# Interface swaps in a nanobody designed against LolA

The nanobody covered a surface of β-strands and adjoining loops on LolA, the outer membrane lipoprotein carrier protein from Bacteriovoracales. All structures and binding outcomes described here were computed, and none was measured experimentally.

Target sequence: MKKLLPILMISNMALGFVPRSFSTQYKQIVKNQLTGTPKESTGRFDYEYPGKLRLEQKGSDALVYVTNEKTTWISRDGFMPGDPAEIIIHKGSDKGLSNFFDLLKNGLKSNKNYKVKDGDNYSVLVFSETSVKSTGVVETKLTFKKGKKEFSNITSIDINYADGKVVKLELSNVKNESFQAKHFILNVPKNANVSYQ

Starting nanobody: EVQLVESGGGLVQPGGSLRLSCAASGFNLIDQGDGWFRQAPGQEREFVAAISLRTGAADYSDSAEGRFTISRDNAKNTVYLQMNSLKPEDTGVYFCARELLIFYPFDEVVWGQGTQVTVSS

Predicted starting complex, target first:
Amino acid sequence: MKKLLPILMISNMALGFVPRSFSTQYKQIVKNQLTGTPKESTGRFDYEYPGKLRLEQKGSDALVYVTNEKTTWISRDGFMPGDPAEIIIHKGSDKGLSNFFDLLKNGLKSNKNYKVKDGDNYSVLVFSETSVKSTGVVETKLTFKKGKKEFSNITSIDINYADGKVVKLELSNVKNESFQAKHFILNVPKNANVSYQ
Amino acid sequence: EVQLVESGGGLVQPGGSLRLSCAASGFNLIDQGDGWFRQAPGQEREFVAAISLRTGAADYSDSAEGRFTISRDNAKNTVYLQMNSLKPEDTGVYFCARELLIFYPFDEVVWGQGTQVTVSS
């Protein structure tokens, strides 16, 4: 029984600031890189620690983005109706949004990855030099509904990247969920046009 | 591996017309839109026109509005800039650009090498 004490502590760590796995609807607001005007994208994504994310973007810019510790897929329908799906397969884990949520599990207390500056209904995370090098993220502002600063109360996440890009994510309908491992693998149709990168 | 090659530049008298082409090669699955930019000697690169791949909506700078038309031939994977009523201040190197996926970290802009446009008597 003494060797089970670390297992109990691991169970305790699964109740961190970010749920081990969750689903959400999102709106992403970014600067159009050609015109400089705001551009919105909407959809849903599912996350599971570590490094697993499935994102499904809707509308005219629809795509499916799937990443895990081994592989990243980006899939779009063909440009014309009836065209085969177009799929990019990238070897290795994506270090972007899934990695951001991996780090965010450390919560709203300063740690080796970021320092926390609190405000009334927001927290600002200022990333360490080491974390900037590994993630590209310099600063993040988490905005909360009035009340307790917990993950389910986040209304928006503003992400400032080292290259000057700014991404705003608005989250809604955050739900704690469990997923099968196959959920973070993209099923590639036989007739798809596949590019490896 | 997306590569952009501009063509159609040259010397033209004020009031004349040119049609620039930008042919894209390589894999461009995640293409979101195309743009034209220009740079006069000693100036910063400035926006001229952009077109959304999926919607076809076009945007123009104030100086281009009414005189230039951006268009795209999807079958040839080529974007065009029709430039009419050219003025000496339109002189510069014209670059095409392609915006790929706007989801970080895969959001990037790919640039061509440029084509010279000279408007003078």

Numbering is sequential along each chain and follows no antibody scheme. Each candidate introduced swaps into the best binder so far, called the template.

## 1. L29K

Binder L29, in CDR1, lay against target E86 and I88. The L29K mutant was predicted to bind far more avidly and became the template. The pose shifted, lysine met target F79 and E86, and binder I30 gained a backbone hydrogen bond to target R76. Attraction to the acidic E86 plausibly contributed.

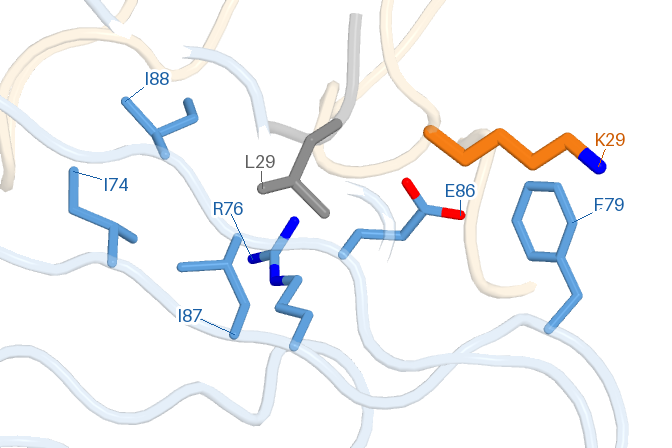
L29K near target F79, E86 and I88, with the old side chain gray, the new one orange and target residues blue. In every panel, a dashed line is a polar contact in that particular model; only those that persist from model to model count as bonds in the text.

## 2. D107Y

Binder D107, in CDR3, only grazed target Q33 and K165. D107Y helped predicted binding and was kept. Tyrosine also brushed target K39, L63 and R76, while binder F103 and Y104 gained contacts with target K95 and Q28, respectively. The benefit may have come from resettling the loop.

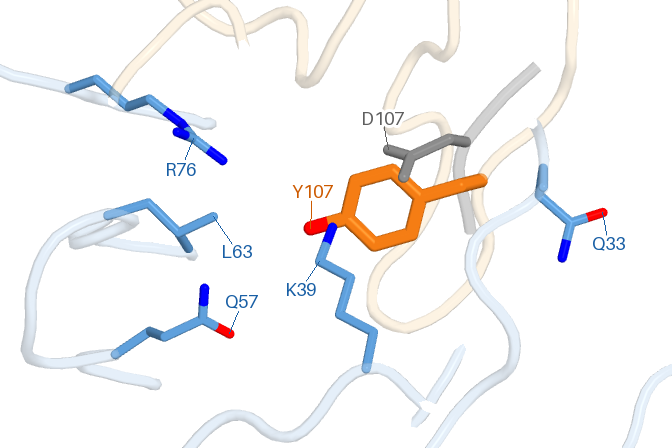
D107Y with target Q33, K39, L63 and R76.

## 3. K29I+P105F

Binder K29 formed a salt bridge with target E86, and P105 in CDR3 touched target Q28 and V167. With K29I+P105F in place, predicted binding fell sharply, and the template stood. Isoleucine met target I88, and phenylalanine added target L97 and L169. The lost salt bridge was a possible cause, although this pair could not separate the swaps.

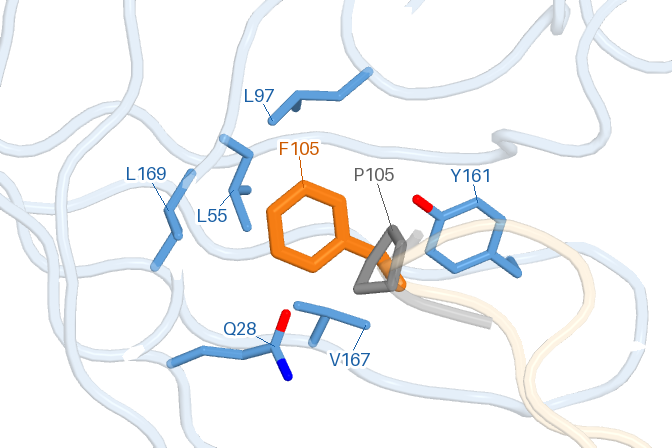
P105F with target Q28, L97, V167 and L169.

## 4. Q32Y

Binder Q32, in CDR1, lightly touched target K39, D61 and R76. The computed effect of Q32Y was strongly unfavorable, and it was discarded. Tyrosine found no stable partner, and binder I30 lost its backbone bond to target R76. A bulky ring may have fitted this charged patch poorly.

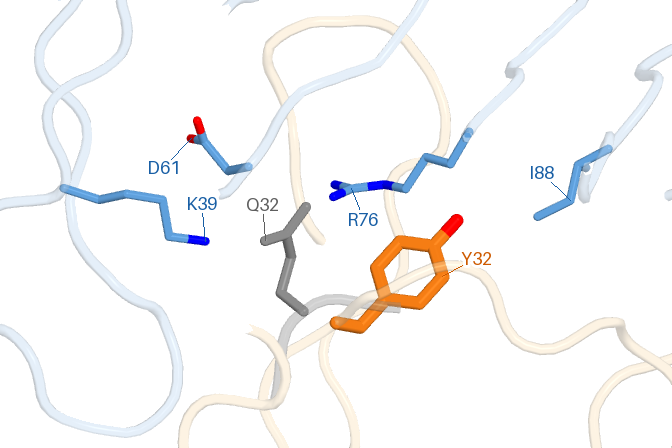
Q32Y with target K39, D61 and R76.

## 5. L101G+Y104F

In CDR3, L101 rested on target I74, while Y104 hydrogen-bonded to target Y26, Q28 and Q57 and, through its backbone, to Y65 and L97. With L101G+Y104F, the modelled complex seemed far more loosely bound, and neither swap was kept. In a shifted pose, glycine made no lasting contact and phenylalanine touched only target L97. Added flexibility, lost packing or the missing hydroxyl could each have contributed.

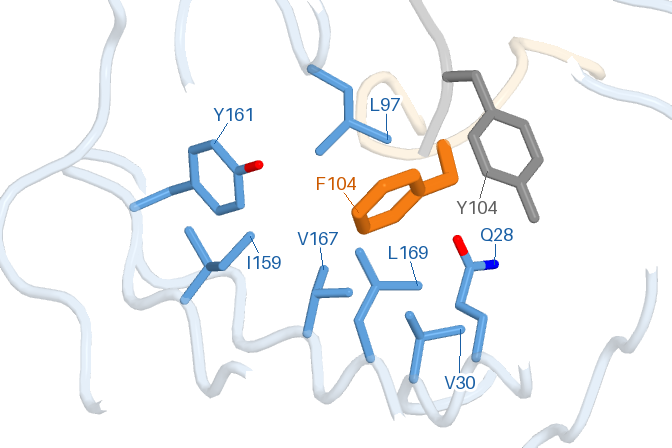
Y104F with target Q28, L97, Y161 and V167.

## 6. K29I

Binder K29 lay against target F79 and paired with E86. The K29I mutant was expected to bind far less avidly, leaving the template unchanged. Isoleucine retained F79, but the salt bridge disappeared, as did the bond from binder I30 to target R76. The charge probably mattered in this template, and P105F was not needed to explain candidate 3.

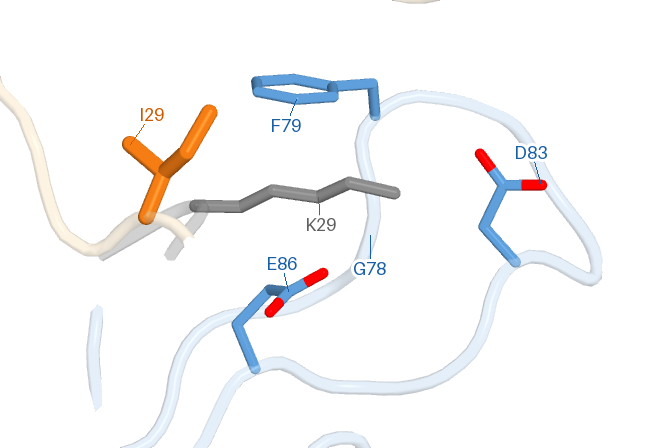
K29I with target G78, F79, D83 and E86.

## 7. K29I+V109L

Binder K29 still paired with target E86, while V109 in CDR3 contacted target Q33 and L34. Together, K29I+V109L helped predicted binding and gave the new template. Isoleucine touched E86, leucine kept valine's partners, and binder E108 formed a salt bridge with target K165.

Comparison with candidate 6 assigned the rescue to V109L. The E108 bridge had appeared there too, so a likelier explanation was that the larger leucine fitted more snugly against target Q33 and L34.

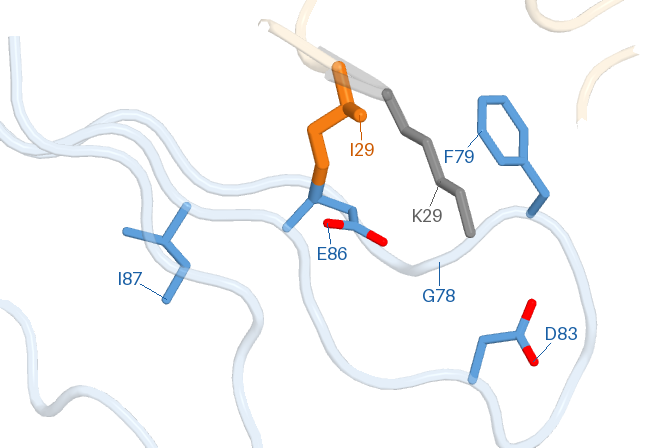
K29I with target F79, E86 and I87.

## 8. I29R+F106T

Binder I29 touched target E86, and F106 in CDR3 lay against target G96, Y161 and K165. With I29R+F106T in place, predicted binding stayed roughly level, and the template was retained. Arginine restored the E86 salt bridge, whereas threonine lost G96. A gain and a loss may have cancelled.

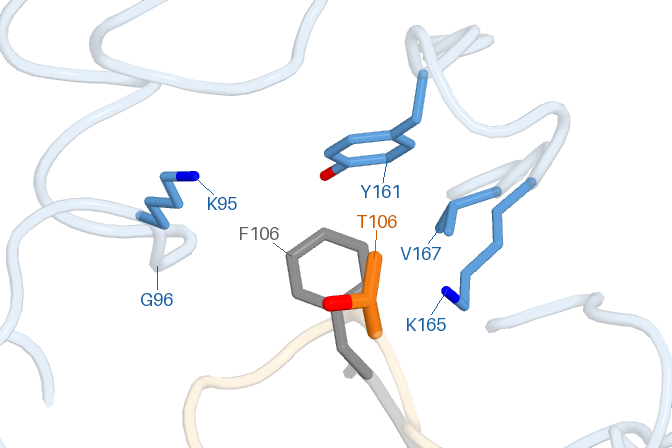
F106T with target G96, Y161 and K165.

## 9. E99V

Binder E99, in CDR3, contacted target Q33 and L34 and hydrogen-bonded to the Q33 backbone. The predicted effect of E99V was highly unfavorable, so glutamate stayed. Valine kept only L34. Its short, nonpolar side chain could not supply the hydrogen bond, which had probably secured this target loop.

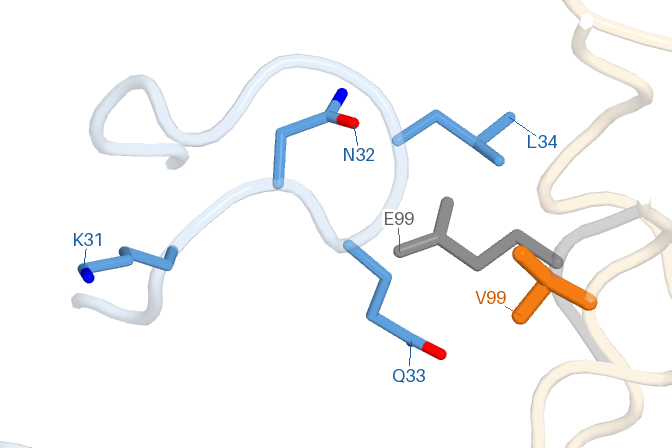
E99V with target N32, Q33 and L34.

## 10. Q32H+F103I

Binder Q32 now hydrogen-bonded to target R76, and F103 in CDR3 rested on target H90, D94 and K95. With Q32H+F103I, the modelled complex seemed more loosely bound, and the pair was dropped. Histidine made only glancing contacts, and isoleucine retained just D94. Either the lost bond or the reduced packing could have been responsible.

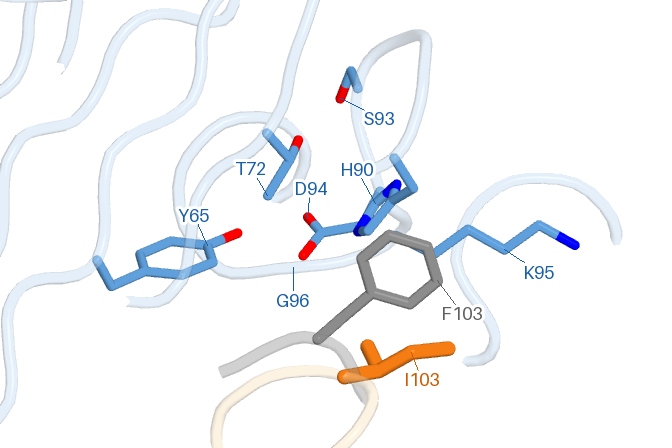
F103I with target H90, D94 and K95.

## 11. N28V+I29N

In CDR1, N28 skimmed target I88 and Q197, and I29 touched target E86. The N28V+I29N mutant was predicted to bind much like the template, which stayed. Valine lay against target E86, I88 and N193 to S195, while asparagine met target F79 and made a backbone bond to E86. These added contacts brought no evident advantage.

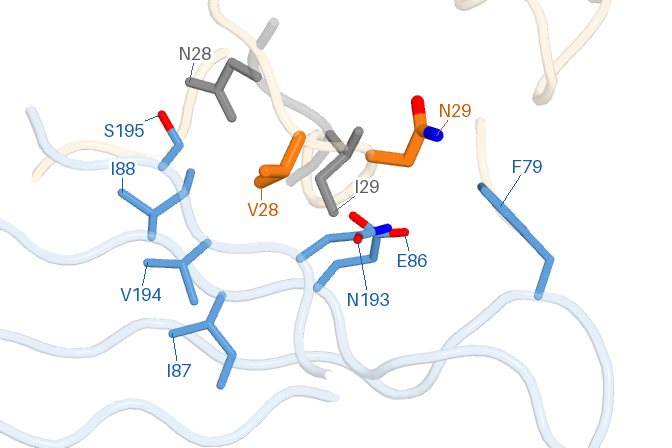
N28V+I29N with target F79, E86, I88 and S195.

## 12. G35S+Y107F

Binder G35, in CDR1, grazed target L34, while binder Y107 brushed target Q33, K39, L63, R76 and K165. G35S+Y107F severely hurt predicted binding and was not adopted. The binder could not be placed reliably, so contacts offered no explanation and neither swap could be singled out.

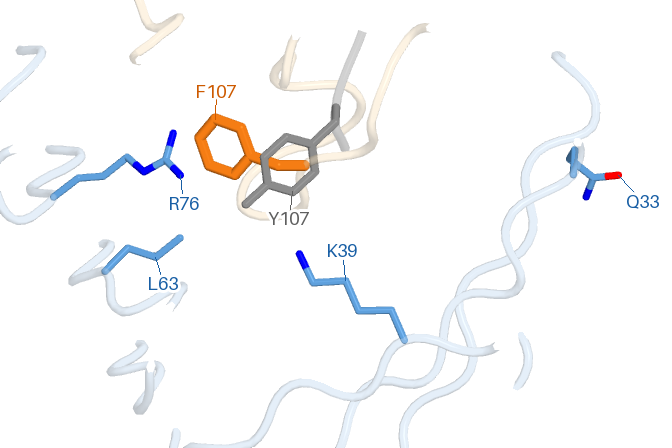
Y107F with target Q33, K39, L63 and R76.

## 13. T55V+Y104L

Binder T55, in CDR2, scarcely reached target S60. Binder Y104 sat against target L55, L63 and Y65 and hydrogen-bonded to target Y26, Q28 and Q57. With T55V+Y104L in place, predicted binding rose, and both swaps entered the template.

Valine remained peripheral. Leucine gave up the side-chain hydrogen bonds but kept contact with target L55 and Y65, along with the backbone bonds to Y65 and L97. Hydrophobic fit and backbone placement therefore seemed more important than the hydroxyl, although neither swap was tested alone.

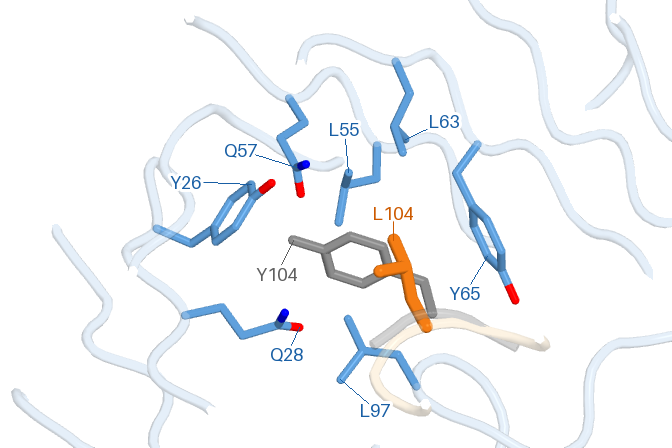
Y104L with target L55, Y65 and L97.

## 14. A97V+F103K

In CDR3, A97 lightly touched target L34, and F103 lay on target T72, H90 and D94. The computed effect of A97V+F103K was strongly unfavorable, and the template stood. Valine settled against L34, but lysine merely skimmed target D94 and K95, and binder L104 lost its backbone bonds. Removing the ring or crowding the loop base may have displaced CDR3.

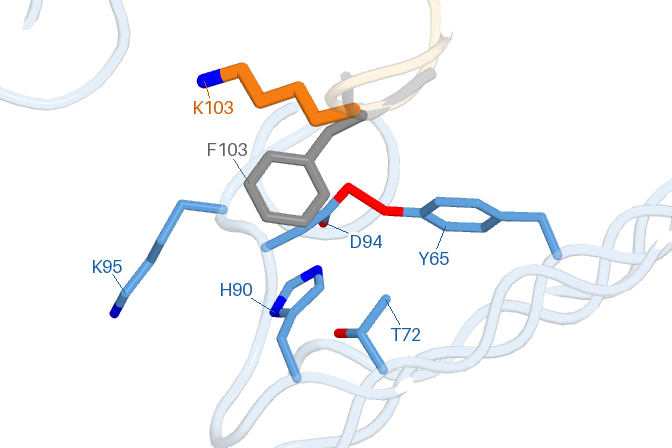
F103K with target T72, H90, D94 and K95.

## 15. R54T+F106M

Binder R54, in CDR2, touched target S60 and F79 and bonded to the D77 backbone, despite the like charge of nearby target R76. Binder F106 contacted target G96 and Y161. With R54T+F106M, the modelled complex seemed much more loosely bound, and both swaps were rejected. Threonine reached only target D61, and methionine had no consistent partner. Losses at either site could have explained the decline.

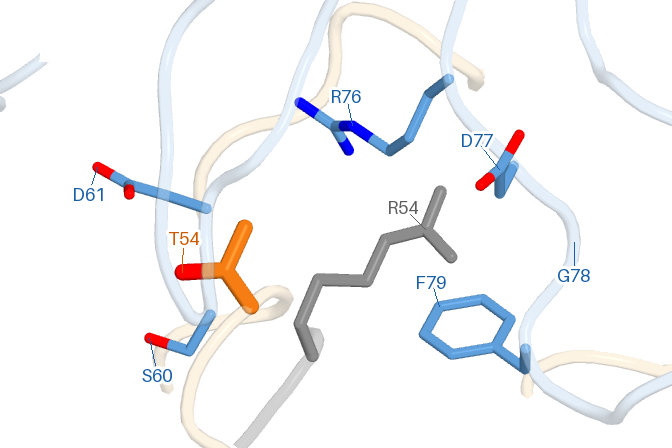
R54T with target S60, D61, R76, D77 and F79.

## 16. N28D

Binder N28 made only marginal contact with target I88. The N28D mutant was expected to bind about as well as the template and was not carried forward. Aspartate held no stable contact, suggesting that its charge lay too far out to matter.

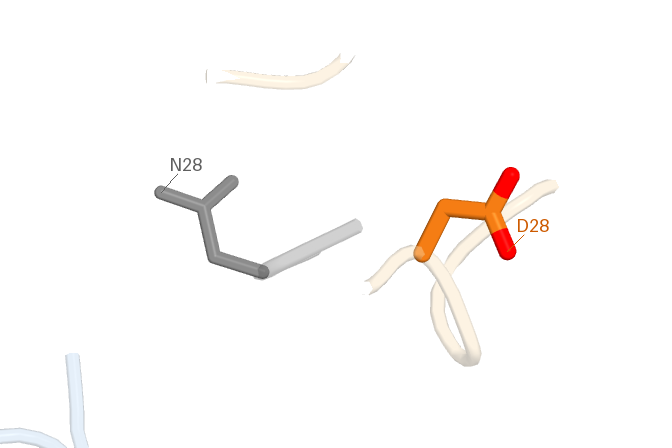
N28D, with the old binder laid onto the new pose and no target residue close enough to draw.

## What the predictions favored

The best design was candidate 13, predicted to bind far better than the starting nanobody, from which it differed by L29I+T55V+Y104L+D107Y+V109L.

Final sequence: EVQLVESGGGLVQPGGSLRLSCAASGFNIIDQGDGWFRQAPGQEREFVAAISLRVGAADYSDSAEGRFTISRDNAKNTVYLQMNSLKPEDTGVYFCARELLIFLPFYELVWGQGTQVTVSS

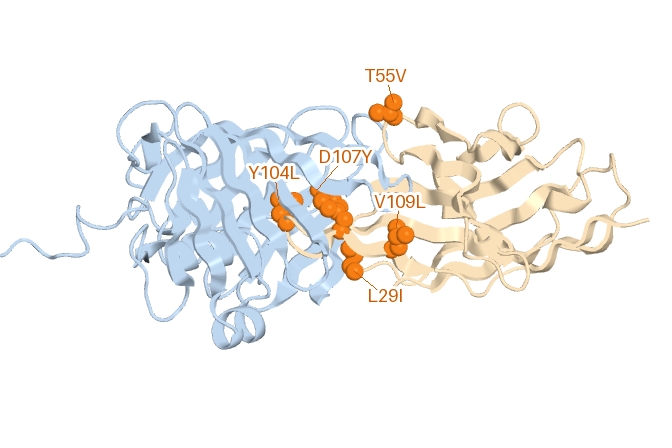
The final complex, with the target pale blue, the binder pale orange and side chains that differ from the start as orange spheres.

CDR3 carried much of the modelled interface. Against target Q33 and L34, the predictions favored a hydrogen-bonding glutamate at binder position 99 and leucine at 109. They also preferred tyrosine over aspartate at 107, near target V30 and K39. Less directly, paired swaps supported aromatic rings at binder 103 and 106, arginine at 54, and a hydrophobic residue at 104 that preserved the backbone bonds to target Y65 and L97. Lysine at binder 29 suited target E86, but designs carrying L109 fared well without it.

The predictions argued against tyrosine at binder 32 and valine at 99 and, from paired swaps only, against glycine at 101 and lysine at 103. Overall, they favored keeping CDR3 seated over adding contacts at the edge of the site, around binder position 28.